The target is a CVNH domain-containing protein from the fungal order Hypocreales, possibly just one domain of it. Its site combines strand residues with neighbouring loops, and the binder is a nanobody. All structures and binding effects here come from computer models of the interface, not from measurement.

Target sequence: MKYSAIILSAGLVATAAAKDVSVCKGTGFTECIPITSAWTCDNLESKDGRPFVSGKVTSWGSCDIFSKSGCTGISNTVDTDGWSKFPFDVLSIRC

Starting nanobody: DVQLVESGGGLVQPGGSLRLSCAASESIDSSIRRAWYRQGPGEQRELVAVIRGDLDTEYADSVKGRFTISRDNAKNMVYLLMSNLRPEDTAVYYCNRVKGPPWGQGTQVTVSS

Predicted starting complex, target first:
Amino acid sequence: MKYSAIILSAGLVATAAAKDVSVCKGTGFTECIPITSAWTCDNLESKDGRPFVSGKVTSWGSCDIFSKSGCTGISNTVDTDGWSKFPFDVLSIRC
Amino acid sequence: DVQLVESGGGLVQPGGSLRLSCAASESIDSSIRRAWYRQGPGEQRELVAVIRGDLDTEYADSVKGRFTISRDNAKNMVYLLMSNLRPEDTAVYYCNRVKGPPWGQGTQVTVSS
Repeated sequence: MKYSAIILSAGLVATAAAKDVSVCKGTGFTECIPITSAWTCDNLESKDGRPFVSGKVTSWGSCDIFSKSGCTGISNTVDTDGWSKFPFDVLSIRC
Repeated sequence: DVQLVESGGGLVQPGGSLRLSCAASESIDSSIRRAWYRQGPGEQRELVAVIRGDLDTEYADSVKGRFTISRDNAKNMVYLLMSNLRPEDTAVYYCNRVKGPPWGQGTQVTVSS
């Protein structure tokens, strides 16, 4: 449903718009970096190897978060309310 | 920290062509994806093209068939070849990695008769 609904709605003219997301290595939105993602899958890079465990959209709307690189594995949605603790470590994102 | 500088923008008539360049201050691992974004007047910033490695490219529907992203790893360069330009391609163009704001200054492309 989520992927199918996203694919179906991806035909909107404004679907290319980028979104900003804060992804964090500590729970409760601590130790964060800003990222930008849009309609392509983006692997999140962690310089020190620690996973991203909390985060929120800082612009508008929502993004899909994934437990494995390449937007694979378990998935969920992140929005402006965010997750003070992700339901899984997040390795990739698509907005 | 690697600096990315955009260049090659300018004023062009509809149907014209431009090639944008993105120079990196240091070598960037070819496995790190590079991207072009643009932002028109009063618009949200949008992703235009992505290149991963040497050959894995993706384009926004609005530019597919007209724009080509490429890279030259020996020169630390990424390019956006824009053909058959339209007034709606008018924007500031930015190159980037996954890094969020703040971004560089970008390069202005204006398509106008």

Numbering runs sequentially along each chain, not by an antibody scheme. At the start, the binder's framework meets target A16 to A18, T36, A38 to T40 and W60. Its CDR1 and CDR2 loops reach target W39 to D42, while CDR3 lies along the target strand from P34 to T36. Every edit is to the binder, and each trial builds on the running best.

## Trial 1: Positions 33 and 101

Assume R33T+P101K is introduced. Is binding predicted to drop?

Result: Yes, it is predicted to drop. Binder R33 in CDR1 forms a salt bridge with target D42, and P101 in CDR3 rests against target D20. The variant has no reliable pose. Short, neutral threonine cannot make that bridge, a plausible cost, though the lysine may also contribute. The starting design stays.

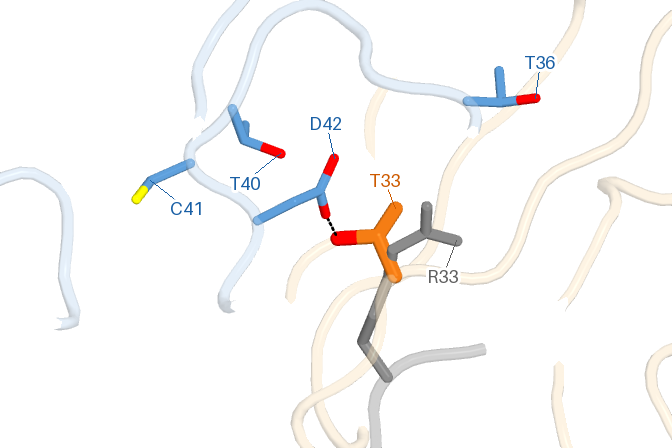
R33T is shown near target T36, T40, C41 and D42, with the old side chain gray, the new one orange and target residues blue. Each close-up shows one of several predicted models, with close polar atoms joined by dashes; the discussion ignores those that don't recur across predictions.

## Trial 2: Positions 32 and 52

Does I32L+R52F raise, lower or preserve predicted binding?

Result: It lowers it. Binder I32 in CDR1 only grazes target E45, while R52 in CDR2 hydrogen-bonds to the backbone of target C41. Phenylalanine's side chain cannot supply that bond, but with two edits and no dependable pose, the cause is uncertain. Neither is kept.

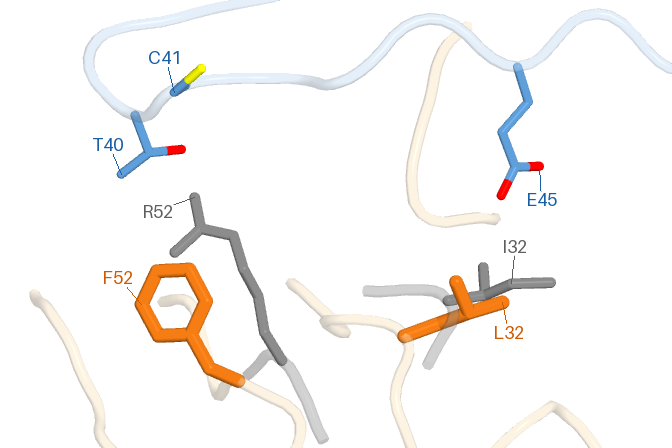
I32L+R52F is shown with target T40, C41 and E45.

## Trial 3: Positions 56 and 98

What verdict would you give D56S+V98L?

Result: Favourable; predicted binding goes up. Binder position 56 in CDR2 has no lasting target contact before or after. In CDR3, L98 keeps valine's packing on target I35 and its backbone hydrogen bond with target T36, and also reaches target D42 and L44. The longer side chain probably fills this space better, although D56S may contribute. Both edits enter the running best.

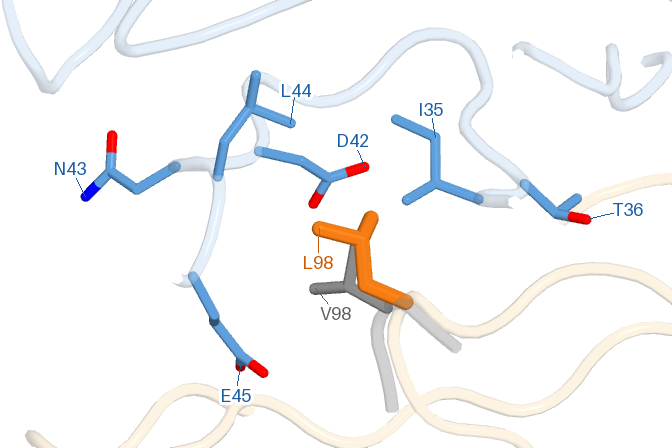
V98L is shown among target I35, T36, D42 and L44.

## Trial 4: Positions 31 and 100

Suppose S31K+G100Q is introduced. Is binding predicted to drop?

Result: Yes, sharply. Binder S31 in CDR1 makes no consistent target contact, and G100 in CDR3 forms a backbone hydrogen bond with target P34. No trustworthy pose emerges, so the contacts cannot say which edit is responsible. The pair is discarded.

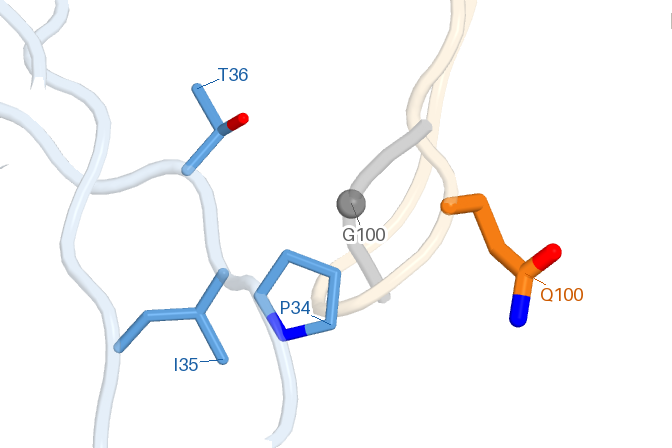
G100Q is shown beside target P34, I35 and T36.

## Trial 5: Positions 32 and 50

Does I32R+V50L raise, lower or preserve predicted binding?

Result: It lowers it greatly. In the running best, binder I32 packs against target E45, and V50 in CDR2 against target T40. Arginine beside glutamate looks attractive, yet the model cannot place this variant confidently. Either larger side chain might crowd the interface, and neither is kept.

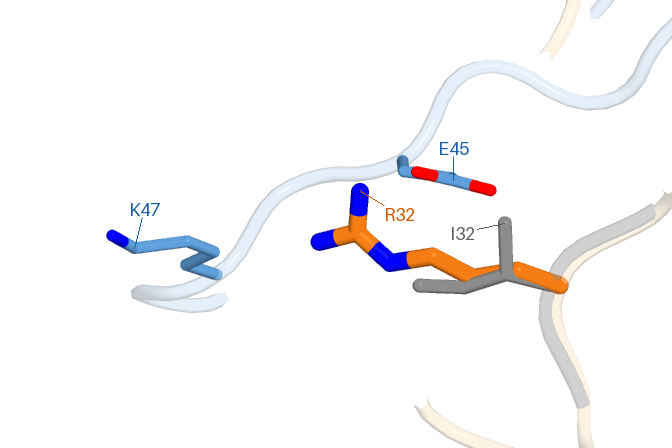
I32R is shown near target E45 and K47, with the variant laid onto the earlier design's pose.

## Trial 6: Positions 32 and 100

How would you judge I32V+G100R?

Result: Neutral; predicted binding is about flat. Binder R100 keeps the backbone bond with target P34, lies against target D20 and P34 to T36, and forms a salt bridge with D20. Binder R33 gains a hydrogen bond to the target T36 backbone. However, V32 only brushes target E45, and binder P101 leaves target D20. Gains and losses may cancel, and the running best stands.

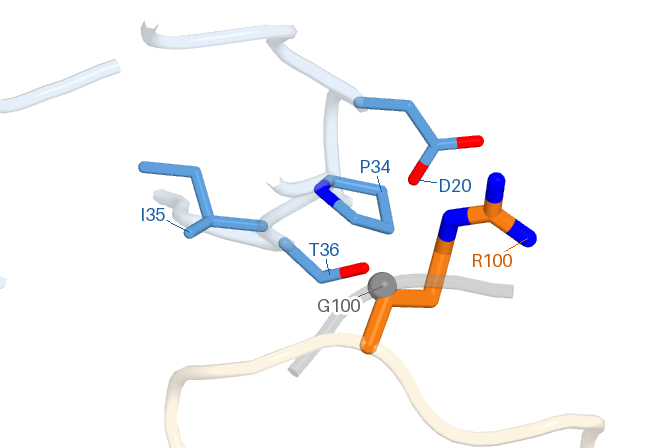
G100R is shown with target D20, P34, I35 and T36.

## Trial 7: Position 32

Assume I32D is introduced. Is binding predicted to drop?

Result: No, it is predicted to stay about level. Binder I32's packing on target E45 gives way to a negative charge near that negative glutamate. The lack of a clear penalty suggests that the isoleucine contributes little. The edit is not adopted.

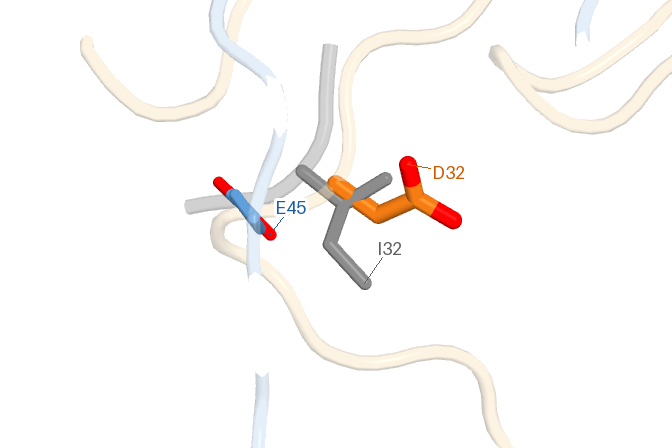
I32D is shown beside target E45.

## Trial 8: Positions 32 and 98

Does I32S+L98G raise, lower or preserve predicted binding?

Result: It lowers it. Binder S32 loses touch with target E45. G98 gives up leucine's packing on target I35, D42 and L44 and its backbone bond with target T36, which it now only skims. Binder R33 gains a hydrogen bond to target T40, but binder R52, G100 and P101 lose their contacts with target C41, P34 and D20, respectively. Removing the leucine probably loosens CDR3, though its effect is not isolated. The pair is dropped.

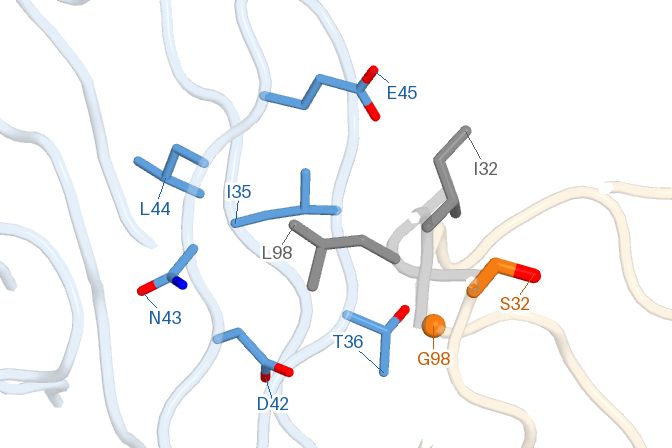
I32S+L98G is shown with target I35, T36, D42, L44 and E45.

## Trial 9: Position 99

What is your verdict on K99N?

Result: Neutral; predicted binding hardly moves. Binder K99 in CDR3 lightly touches target P34 to T36, and asparagine is just as marginal against target I33 to I35. Binder P101 shifts from target D20 to P34. The lysine's charge seems to matter little in this design, which remains the running best.

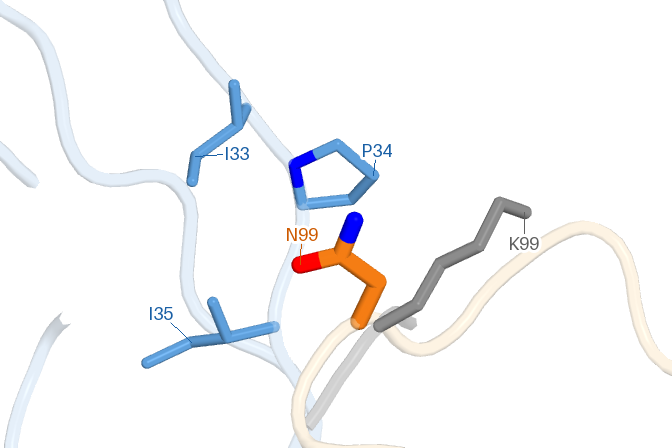
K99N is shown along target I33, P34 and I35.

## Trial 10: Positions 100 and 101

Suppose G100Q+P101L is introduced. Is binding predicted to drop?

Result: No, it is predicted to rise greatly. Binder Q100 keeps the backbone bond with target P34, adds hydrogen bonds to target D20 and T36, and packs against target P34 and I35. L101 has no stable contact, giving up proline's packing on target D20. Binder R33 gains a bond to the target T36 backbone, and binder K99 settles against target I33.

Glutamine's amide can both donate and accept hydrogen bonds, which seems to suit this polar patch, while replacing proline may let the loop adjust. G100Q fared badly alongside S31K, so its company matters and it cannot take sole credit. Both edits join the running best.

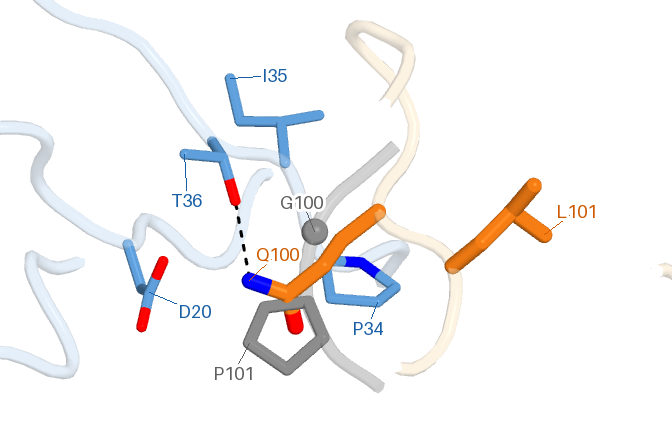
G100Q+P101L is shown with target D20, P34, I35 and T36.

## Trial 11: Positions 58 and 59

Does E58Y+Y59I raise, lower or preserve predicted binding?

Result: It lowers it steeply. In CDR2, binder E58 lies against target W39 and T40, while Y59 just brushes W39. The variant has no convincing pose. A ring at 58 may fit poorly, or losing the ring at 59 may unsettle the binder. Neither edit is kept.

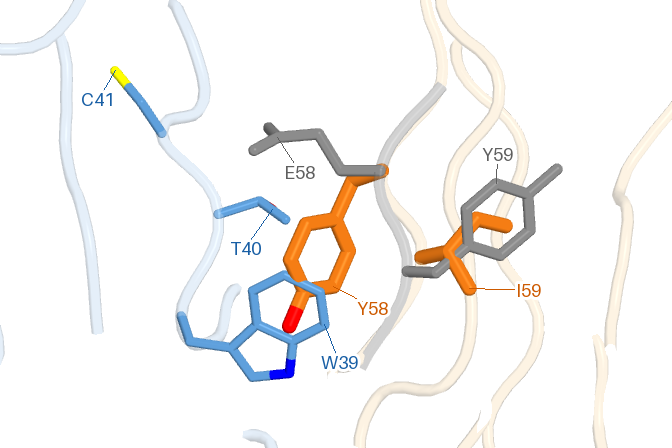
E58Y+Y59I is shown near target W39, T40 and C41, with the variant laid onto the earlier design's pose.

## Trial 12: Positions 50 and 98

What verdict does V50A+L98W deserve?

Result: Very unfavourable; predicted binding falls far. Binder V50 packs against target T40, and L98 now against target I35 and D42. Alanine could leave a gap and tryptophan could overfill its space, but without a reliable pose both are guesses. The running best is unchanged.

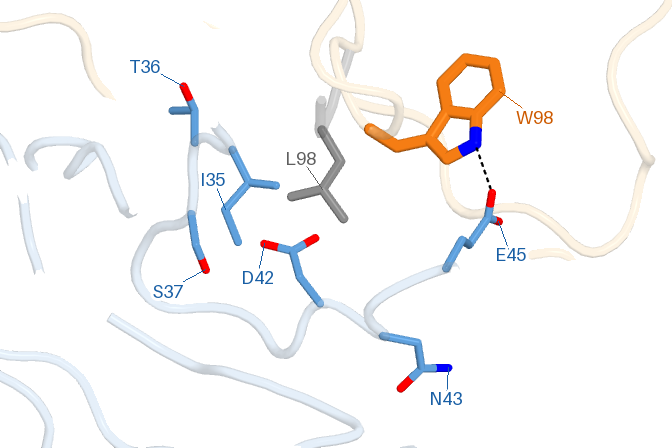
L98W is shown among target I35, T36, D42 and E45.

## Trial 13: Position 33

Assume R33Q is introduced. Is binding predicted to drop?

Result: Yes, by a large margin. Binder R33 both bridges to target D42 and hydrogen-bonds to the target T36 backbone. Glutamine is polar but shorter and uncharged, and this edit alone leaves no dependable pose. Arginine's reach and charge appear to anchor the interface, so it stays.

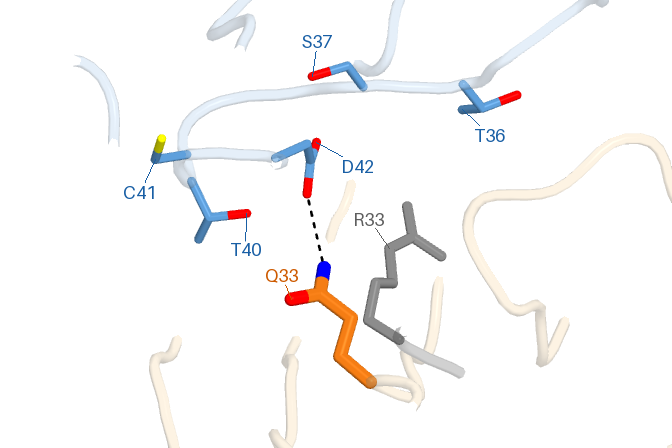
R33Q is shown with target T36, T40, C41 and D42.

## Trial 14: Positions 29 and 99

Does D29Q+K99L raise, lower or preserve predicted binding?

Result: It lowers it. Binder position 29 in CDR1 has no regular target contact in either form, and L99 packs against target I33 just as lysine does. The contacts do not explain the loss, and the pair is set aside.

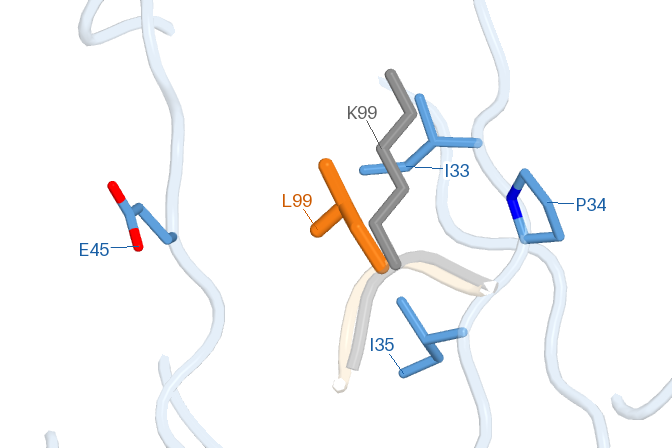
K99L is shown near target I33, P34, I35 and E45.

## Trial 15: Position 98

How would you rate L98M?

Result: Unfavourable; predicted binding goes down. Binder M98 retains the packing on target I35 and D42 and the backbone bond with target T36, and adds target N43 and L44. Touching more is evidently not enough: flexible methionine may fit less snugly than branched leucine, which stays.

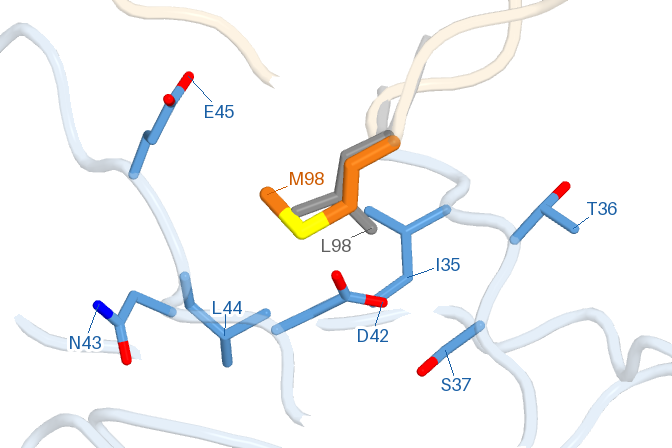
L98M is shown among target I35, T36, D42, N43 and L44.

## Trial 16: Positions 33 and 98

Suppose R33S+L98V is introduced. Is binding predicted to drop?

Result: Yes, heavily. Serine cannot reproduce binder R33's salt bridge with target D42, and valine shortens the side chain packed against target I35 and D42. No credible pose remains. Valine did allow a pose in the starting design, so the lost arginine is the likelier cause. Neither edit is kept.

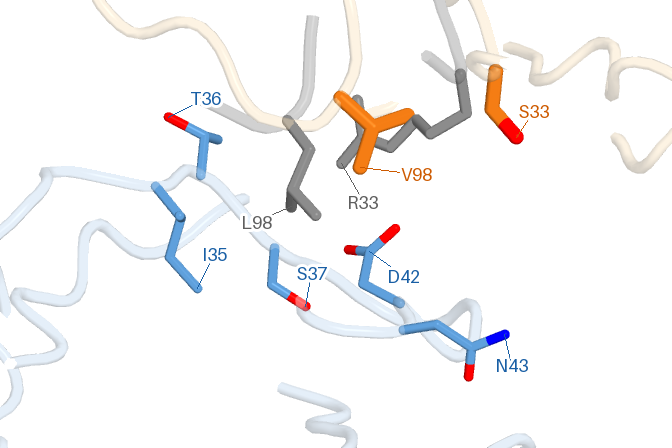
R33S+L98V is shown with target I35, T36, S37 and D42.

## Trial 17: Position 98

Does L98F raise, lower or preserve predicted binding?

Result: It lowers it. Binder F98 keeps leucine's contacts and extends to target L44 and I93, but binder framework residue W103 loses its packing on target T36. The ring may gain its reach by displacing a neighbour. Leucine is retained.

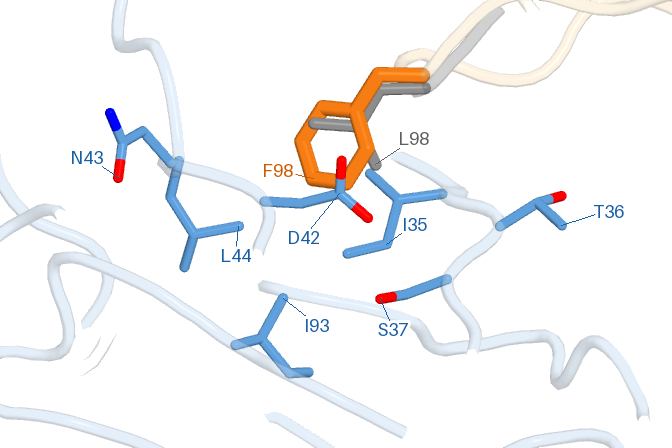
L98F is shown among target I35, T36, D42, L44 and I93.

## Trial 18: Position 32

What verdict would you give I32S?

Result: Favourable; predicted binding goes up. Binder S32 only grazes target E45, where isoleucine packed against it, but the backbone of binder R33 gains a hydrogen bond to E45. A small polar residue may leave room for that bond. This also points toward L98G as the cause of the loss in trial 8, although that design differed in CDR3. The edit is carried forward.

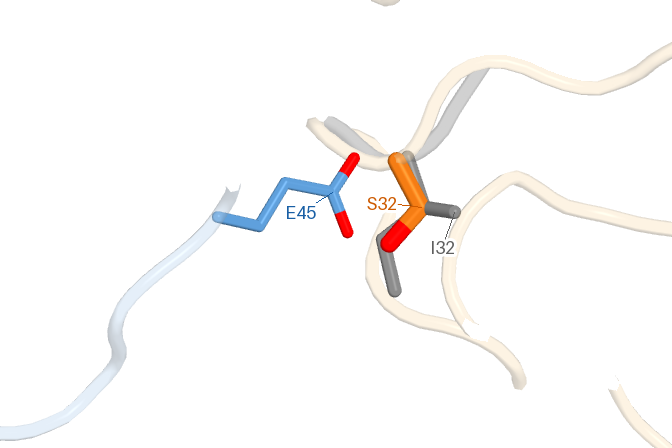
I32S is shown beside target E45.

## What the target wants

The overall best design carries I32S+D56S+V98L+G100Q+P101L. It has a confidently modelled interface and is predicted to bind far better than the start.

Final nanobody: DVQLVESGGGLVQPGGSLRLSCAASESIDSSSRRAWYRQGPGEQRELVAVIRGDLSTEYADSVKGRFTISRDNAKNMVYLLMSNLRPEDTAVYYCNRLKQLPWGQGTQVTVSS

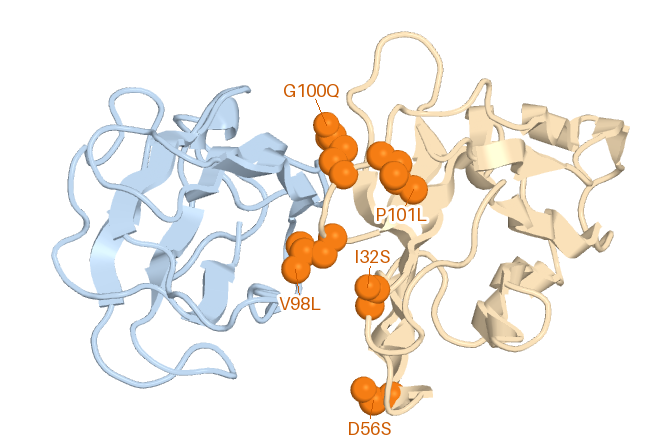
The whole final complex is shown with the target pale blue, the binder pale orange and the side chains that differ from the start as orange spheres.

The predictions favour arginine at binder position 33, linking target D42 and the T36 backbone. At 98 they favour leucine, a medium, branched hydrophobic side chain against target I35 and D42. At 100 they favour glutamine bonding to target D20 and T36, when paired with leucine at 101. Small, polar serine is preferred at 32, beside target E45.

These sit on backbone hydrogen bonds from binder 98 and 100 to target T36 and P34, and from binder R45 and L47 to target A18 and A16. Those framework residues, like binder Y37 and W103 against target T36, are never varied here. Binder V50 and E58, against the target's W39 and T40 loop, seem worth keeping, although they are only tested in paired edits.

The predictions argue against replacing binder R33 with a shorter, neutral residue, stripping the side chain from 98, or putting methionine or an aromatic ring there. They also caution against choosing a side chain merely because it touches more of the target.